# A minibinder for a Mesorhizobium branching enzyme

A phenylalanine juts from a strand in the middle of this site, with an arginine, a lysine and acidic loops around it. The target is the 1,4-alpha-glucan branching enzyme of an unclassified Mesorhizobium, possibly just one domain of it, and the binder is a helical protein of 94 residues. All structures and outcomes here are computed predictions, not measurements.

Target: MSEAMTTSNHEVIRAWIEAREGRPAVVAAPGKAATLRVDFGASDEDLTPVEWEDFFKVLDDNNLAFVHQDMTPEGSISHFNKFVPRE

Starting binder: SVLEIYINVFKQLRKVKSKEELRKVLEKNIKELEEIAKKRKLDEAEQLLKNWLEFELETIDLIKPEEIVDDFLNFVRNYPETLEIRKELKKIVQ

Computed backbone of the complex, before any changes:
């Protein structure tokens, strides 16, 4: 089952990311708000690691939800995720 | 080739201006990969792309169509399976 789920619950988000050996990060541009990223170690973006407290502050301050797929249709662990506006 | 499939998806996504157009691009490319899969096993990068297209289609109401190209490039930049494709796409996007 490859159904995407959406949550703003910090504990669920952190558990999902840590179970996949991911780390909280941001991409920042001058004059723009930080963009949330999950870093799984394969990215070639300039990711800036952040603490979980800062990650979730950005999430809440920007009214974001976390969309995540837990398993691929083939039954493997999925890393697919994105951040979307709540509601 | 798998590279050609990724490049064609990228080019189609660059032209998208609406959710309706995005849905059509996603559905078309999923179907093309399904047709290939009837003839042979998809390789890892082909299967990953199909799964990504399905994920975007499932969540299409949650995304802004104008952001889809950035989403595709972020997808390609984050998986070992797309390493060769990533290198070639950088030459085109530059």
């Amino acid at each position: 089952m490859s159904e995407a789920m959406t949550t703003s619950n910090h504990e669920v988000i952190r558990a999902w990311i840590e179970a996949r050996e991911g780390r909280p990060a941001v991409v920042a541009a001058p004059g723009k708000a930080a963009t949330l990223r999950v870093d799984f170690g394969a990215s070639d973006e300039d990711l800036t690691p952040v603490e979980w407290e800062d990650f979730f502050k950005v999430l809440d301050d920007n009214n974001l939800a976390f969309v995540h797929q837990d398993m691929t249709p083939e039954g493997s662990i999925s890393h697919f995720n994105k951040f979307v506006p709540r509601e | 080739s798998v590279l050609e499939i990724y490049i064609n998806v990228f080019k189609q996504l660059r032209k998208v201006k609406s959710k309706e157009e995005l849905r059509k691009v996603l559905e078309k490319n999923i179907k093309e990969l399904e047709e290939i899969a009837k003839k042979r096993k998809l390789d890892e990068a082909e299967q990953l792309l199909k799964n990504w297209l399905e994920f975007e289609l499932e969540t299409i109401d949650l995304i802004k169509p104008e952001e889809i190209v950035d989403d595709f490039l972020n997808f390609v930049r984050n998986y070992p399976e797309t390493l060769e494709i990533r290198k070639e796409l950088k030459k085109i996007v530059q």

Binder helix 3 lies across target F80 and K82, while helices 4 and 5 face the target loop around D44. Each design changes the parent, meaning the best binder so far.

## Helix 4 and the F80 face

N74D alters a helix 4 asparagine that only grazes target R37 and E45. The predicted interaction is unaffected. The aspartate forms a salt bridge with R37 but sits near E45, so attraction and repulsion may cancel.

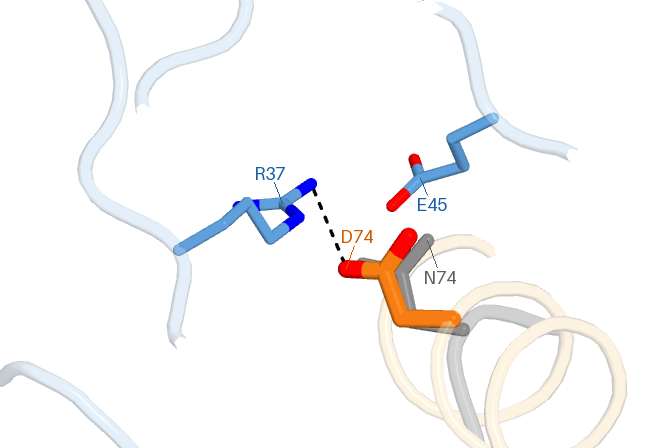
N74D with target R37 and E45; close-ups show old side chains in gray, new ones in orange and target residues in blue. Throughout, dashed lines are the polar contacts of just the one model drawn; the text counts only contacts that most of the models share.

N51A and E58F come together in helix 3. N51 hydrogen-bonds to target E74 and rests on F80, while E58 lies against target E3 and A4, bonding to the A4 backbone. With this pair, modelled binding weakens. Both keep their packing but lose their hydrogen bonds, and either could be responsible.

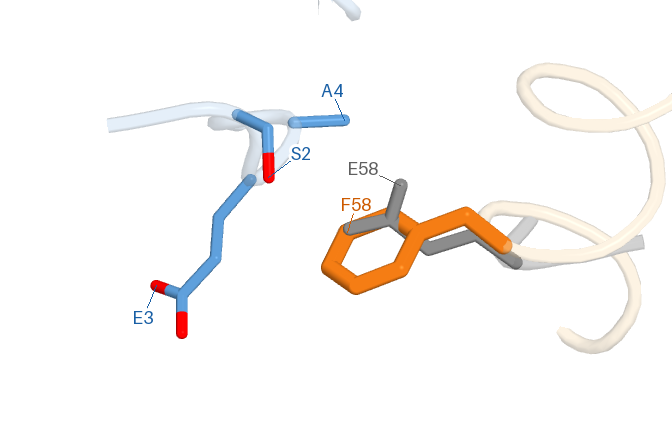
E58F with target S2, E3 and A4.

N51Y revisits that asparagine, alongside P80L in a binder loop touching target A42. Predicted affinity turns out lower. The tyrosine spreads over target T72 to E74 and F80, but binder Q47 loses E74 and the leucine finds no steady partner. The added surface may not repay those losses.

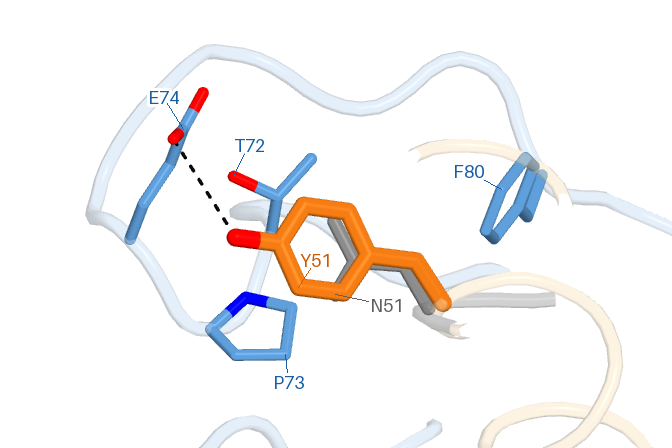
N51Y with target T72, P73, E74 and F80.

E58R replaces the glutamate at target A4, and F75V shrinks a ring resting on target F80. The pair is likely a wash. The arginine hydrogen-bonds to target S2 instead, and the valine loses contact, suggesting that the ring is dispensable.

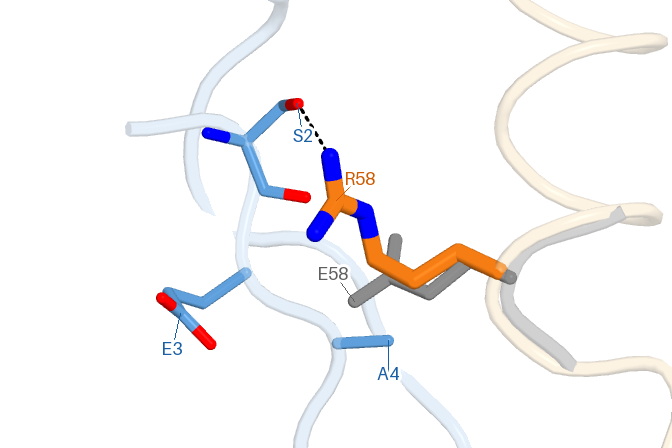
E58R with target S2, E3 and A4.

N51D puts a charge on the residue bonded to target E74. The variant is predicted to bind as strongly as the parent. It keeps F80 but trades the hydrogen bond for a like-charge neighbour, so that bond seems to matter little.

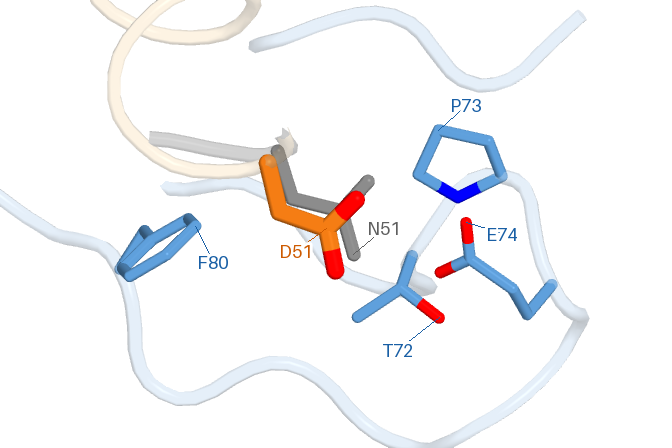
N51D with target T72, P73, E74 and F80.

## The D44 loop and the target's N-terminus

R86H replaces a helix 5 arginine bonded to the backbone of target A42. The predicted interaction benefits, and this design becomes the parent. The histidine merely brushes target D44, while binder N74 settles onto target R37 and binder R77 onto L47. Other contacts disappear, so there is no clear explanation.

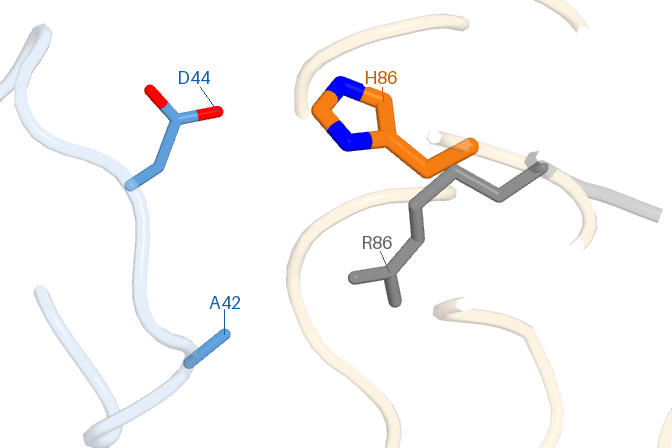
R86H with target A42 and D44.

E58W changes only the glutamate bonded to the backbone of target A4. With it, computed binding weakens. The tryptophan touches A4 without that bond. Taken with the phenylalanine and arginine, this suggests that the target's N-terminus prefers a flexible polar partner to a ring.

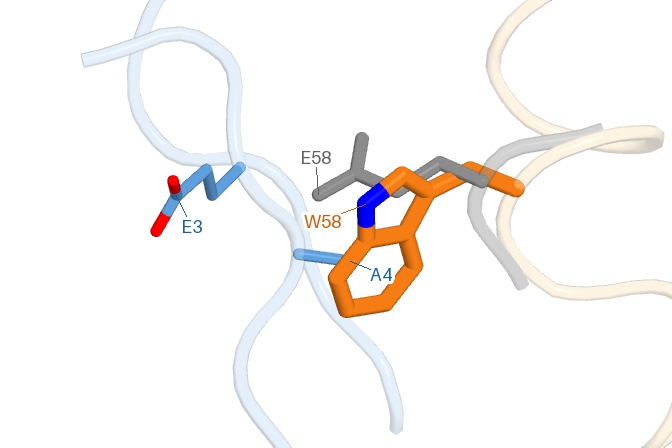
E58W with target E3 and A4.

T59R lengthens a threonine that hydrogen-bonds to target K82. Predicted affinity turns out far lower. The arginine takes the A4 backbone from binder E58, and binder I63 leaves K82. A long cation beside that lysine probably disturbs the local fit.

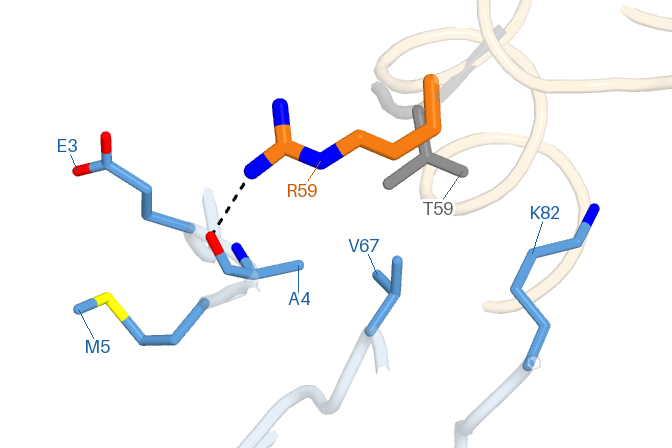
T59R with target E3, A4, M5, V67 and K82.

## The strands carrying R37 and K82

The next design combines F55Y, N74S and R77N. F55 nestles among target A4, V67, Q69 and F80 to K82, N74 touches target R37, and R77 pairs with target D44. The combination is likely a setback. The tyrosine adds a hydrogen bond to the V67 backbone and the serine one to R37, but N77 swaps the D44 salt bridge for a backbone bond. That lost charge pair is a plausible cause, though it is not isolated.

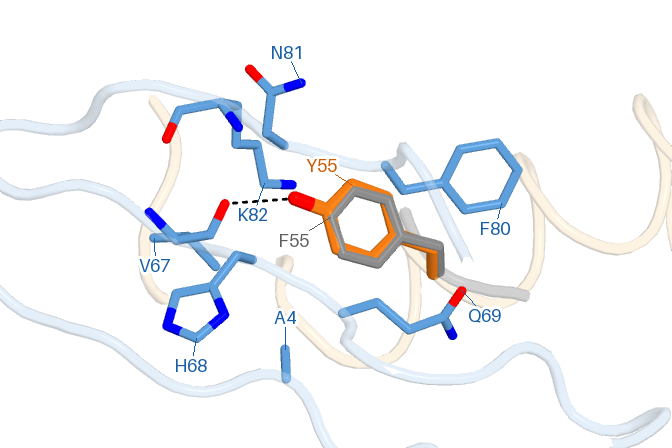
F55Y with target A4, V67, H68, Q69, F80, N81 and K82.

N74D returns, now in a parent whose asparagine rests on target R37. The modelled bond with the target is stronger than the parent's, and the change is kept. The salt bridge forms again, this time without target E45 close by, which may explain the different result.

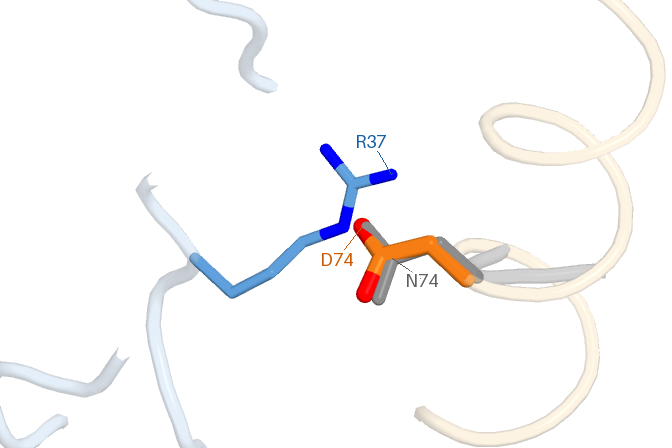
N74D with target R37.

F55L trims the ring nestled between target V67 and F80. The predicted interaction is unaffected. Leucine reaches only Q69 and F80, and binder N51 switches its hydrogen bond from target E74 to Q69. A smaller hydrophobe apparently suffices.

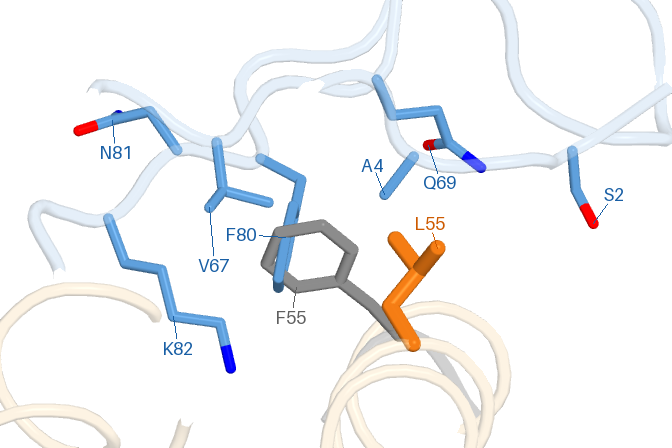
F55L with target S2, A4, V67, Q69, F80, N81 and K82.

N51D is tried in this parent, where the asparagine touches target P73 and F80 and bonds to E74. Computed binding holds steady. The aspartate again keeps F80 and tolerates E74 nearby, perhaps because water screens the charges.

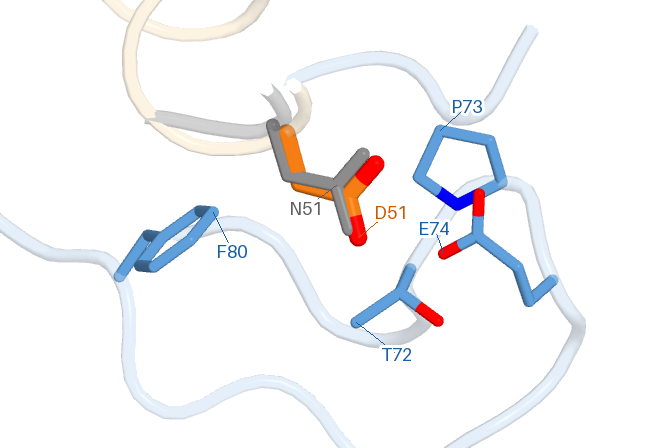
N51D with target T72, P73, E74 and F80.

E58Q neutralizes the residue bonded to target A4, together with P80A and L83F, whose old side chains respectively graze and rest on target A42. Predicted affinity is unchanged. Glutamine preserves the backbone bond, while the other two make little or no contact, apparently at little cost.

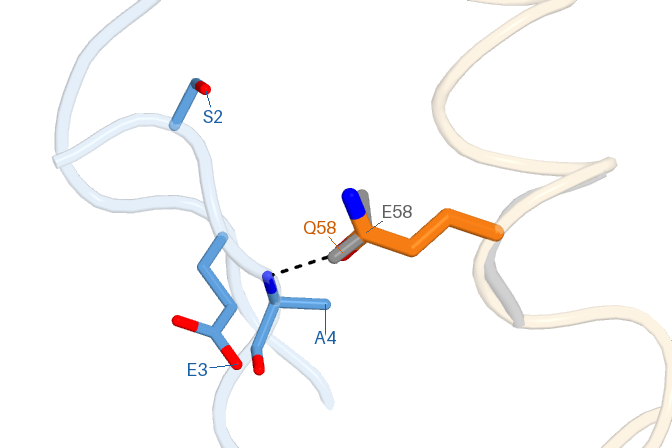
E58Q with target S2, E3 and A4.

R14M changes a helix 1 residue with no steady target contact, while N51D again replaces the partner of target E74. This is likely a wash. The methionine stays clear of the target and the aspartate behaves as before. A new salt bridge from binder R77 to target D46 brings no evident gain.

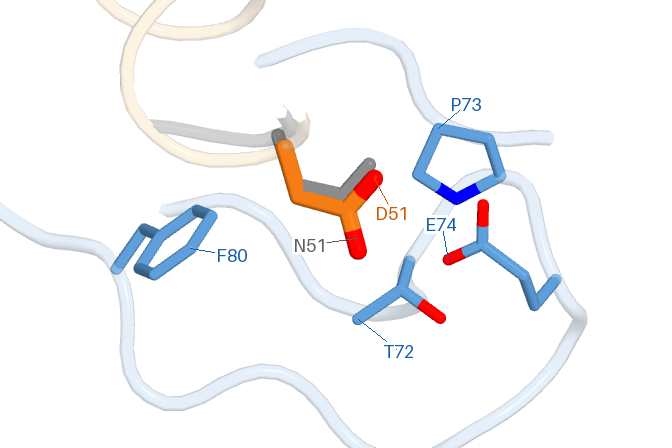
N51D with target T72, P73, E74 and F80.

## The rim around F80 and K82

E54N, F55L and Y79W arrive together. E54 grazes target P73, F55 occupies its broad hollow, and Y79 leans on target F80. The variant is predicted to bind more strongly than the parent, and all three carry forward. N54 makes no steady contact and L55 keeps only F80, but W79 extends across target T72, S78, H79 and F80. Since F55L alone was neutral, the wider ring is the likeliest contributor, though it is never tested separately.

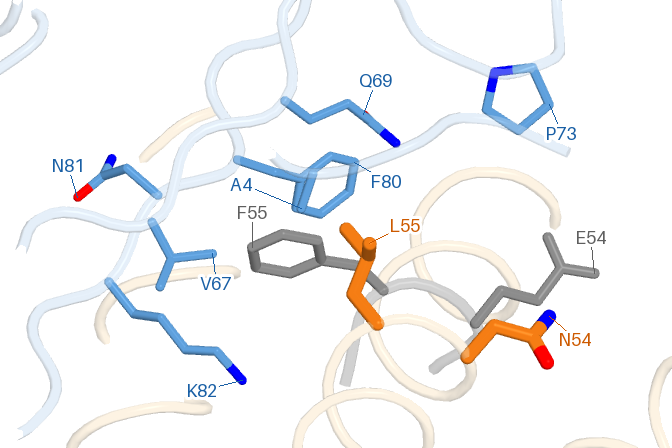
F55L and E54N with target A4, V67, Q69, P73, F80, N81 and K82.

E58Q and I63Y change residues that now only brush target M1 and K82, respectively. The modelled interaction benefits, making this the parent. Q58 restores the bond to the A4 backbone, Y63 lies against K82, and binder D71 gains a salt bridge to that lysine. Aromatic rings suit a lysine's long stem and charged tip, but either change could be responsible.

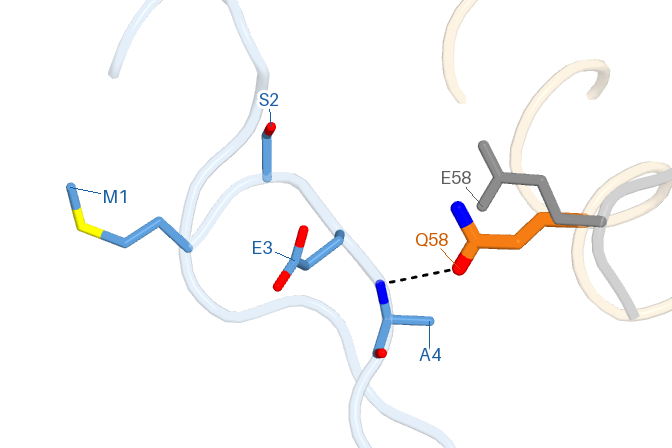
E58Q with target M1, S2, E3 and A4.

## The charged pairs

E56F and R77Y replace the salt-bridge partners of target K82 and D44, respectively. With these, predicted binding weakens sharply. F56 packs against target F80 and K82, Y77 hardly reaches the target, and binder D70 and D71 lose their bonds to R37. Rings seem poor substitutes for these charges, though the two effects cannot be separated.

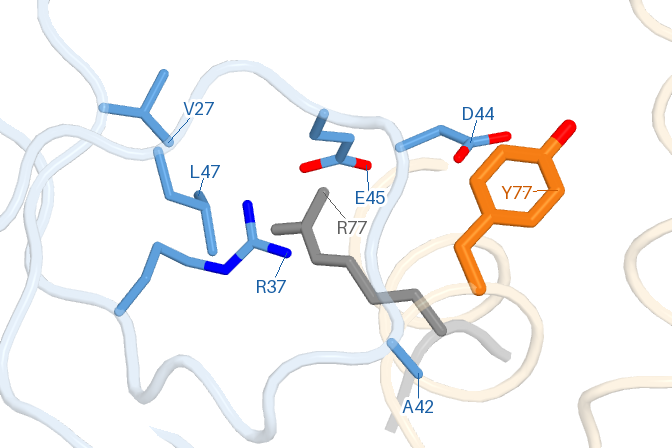
R77Y with target V27, R37, A42, D44, E45 and L47.

Q47Y, T59A and N78A come next. Q47 touches target E74, T59 skims target A4, V67 and K82, and N78 rests on target F40 with a backbone bond to H79. Computed affinity turns out much lower. Y47 and A78 retain those contacts, A59 has none, and binder D70 and R77 lose their links to target R37 and A42, respectively. Such modest shifts do not account for so large a drop.

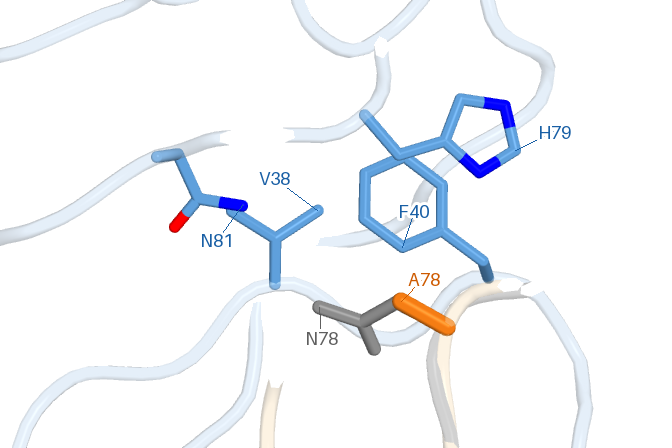
N78A with target V38, F40, H79 and N81.

E44Q changes a binder residue with no steady contact, while D71E and D74K alter the aspartates paired with target R37, D71 also pairing with K82. This is likely a major setback. Q44 stays clear, E71 merely touches K82, and K74 lies against R37 while bonding to the backbone of target N81. The aspartates' salt bridges are gone and a cation now faces the arginine, which probably explains the loss.

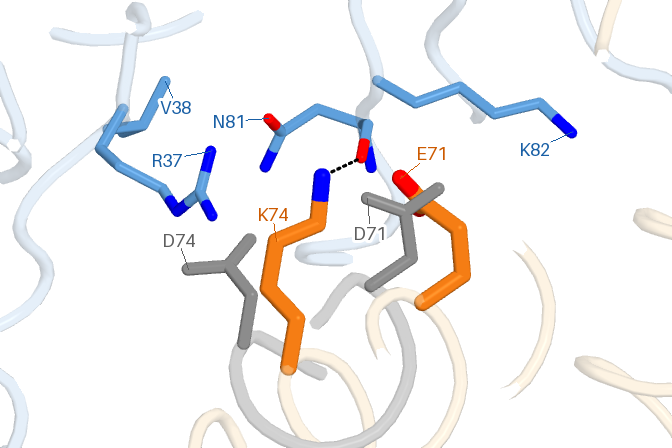
D74K and D71E with target R37, V38, N81 and K82.

## What the target asks of a binder

The best design carries E54N, F55L, E58Q, I63Y, N74D, Y79W and R86H. It is predicted to bind far better than the starting binder, with a confidently modelled interface.

Final binder: SVLEIYINVFKQLRKVKSKEELRKVLEKNIKELEEIAKKRKLDEAEQLLKNWLNLELQTIDLYKPEEIVDDFLDFVRNWPETLEIHKELKKIVQ

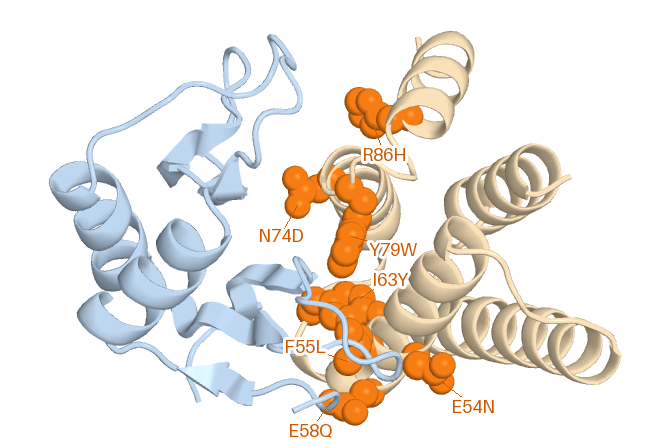
The final complex, with the target in pale blue, the binder in pale orange and side chains that differ from the start as orange spheres.

The predictions favor a hydrophobic centre ringed by complementary charges. Binder W52 and L55 cover target F80, with W79 on the neighbouring S78 and H79, and position 55 accepts leucine or phenylalanine. Target R37 and K82 call for acids at binder 56, 71 and 74, with Y63 alongside the lysine. The acidic loop around target D44 is met by binder R77 and K90, though histidine is preferred to arginine at binder 86.

At the edges, the models favor a flexible hydrogen-bonding residue such as glutamine at binder 58, threonine at 59, and asparagine or aspartate at 51. Avoid rings at 58 and arginine at 59. On the evidence of combined changes, also avoid a cation at 74 and giving up the salt bridges from 56, 71 and 77 for extra packing.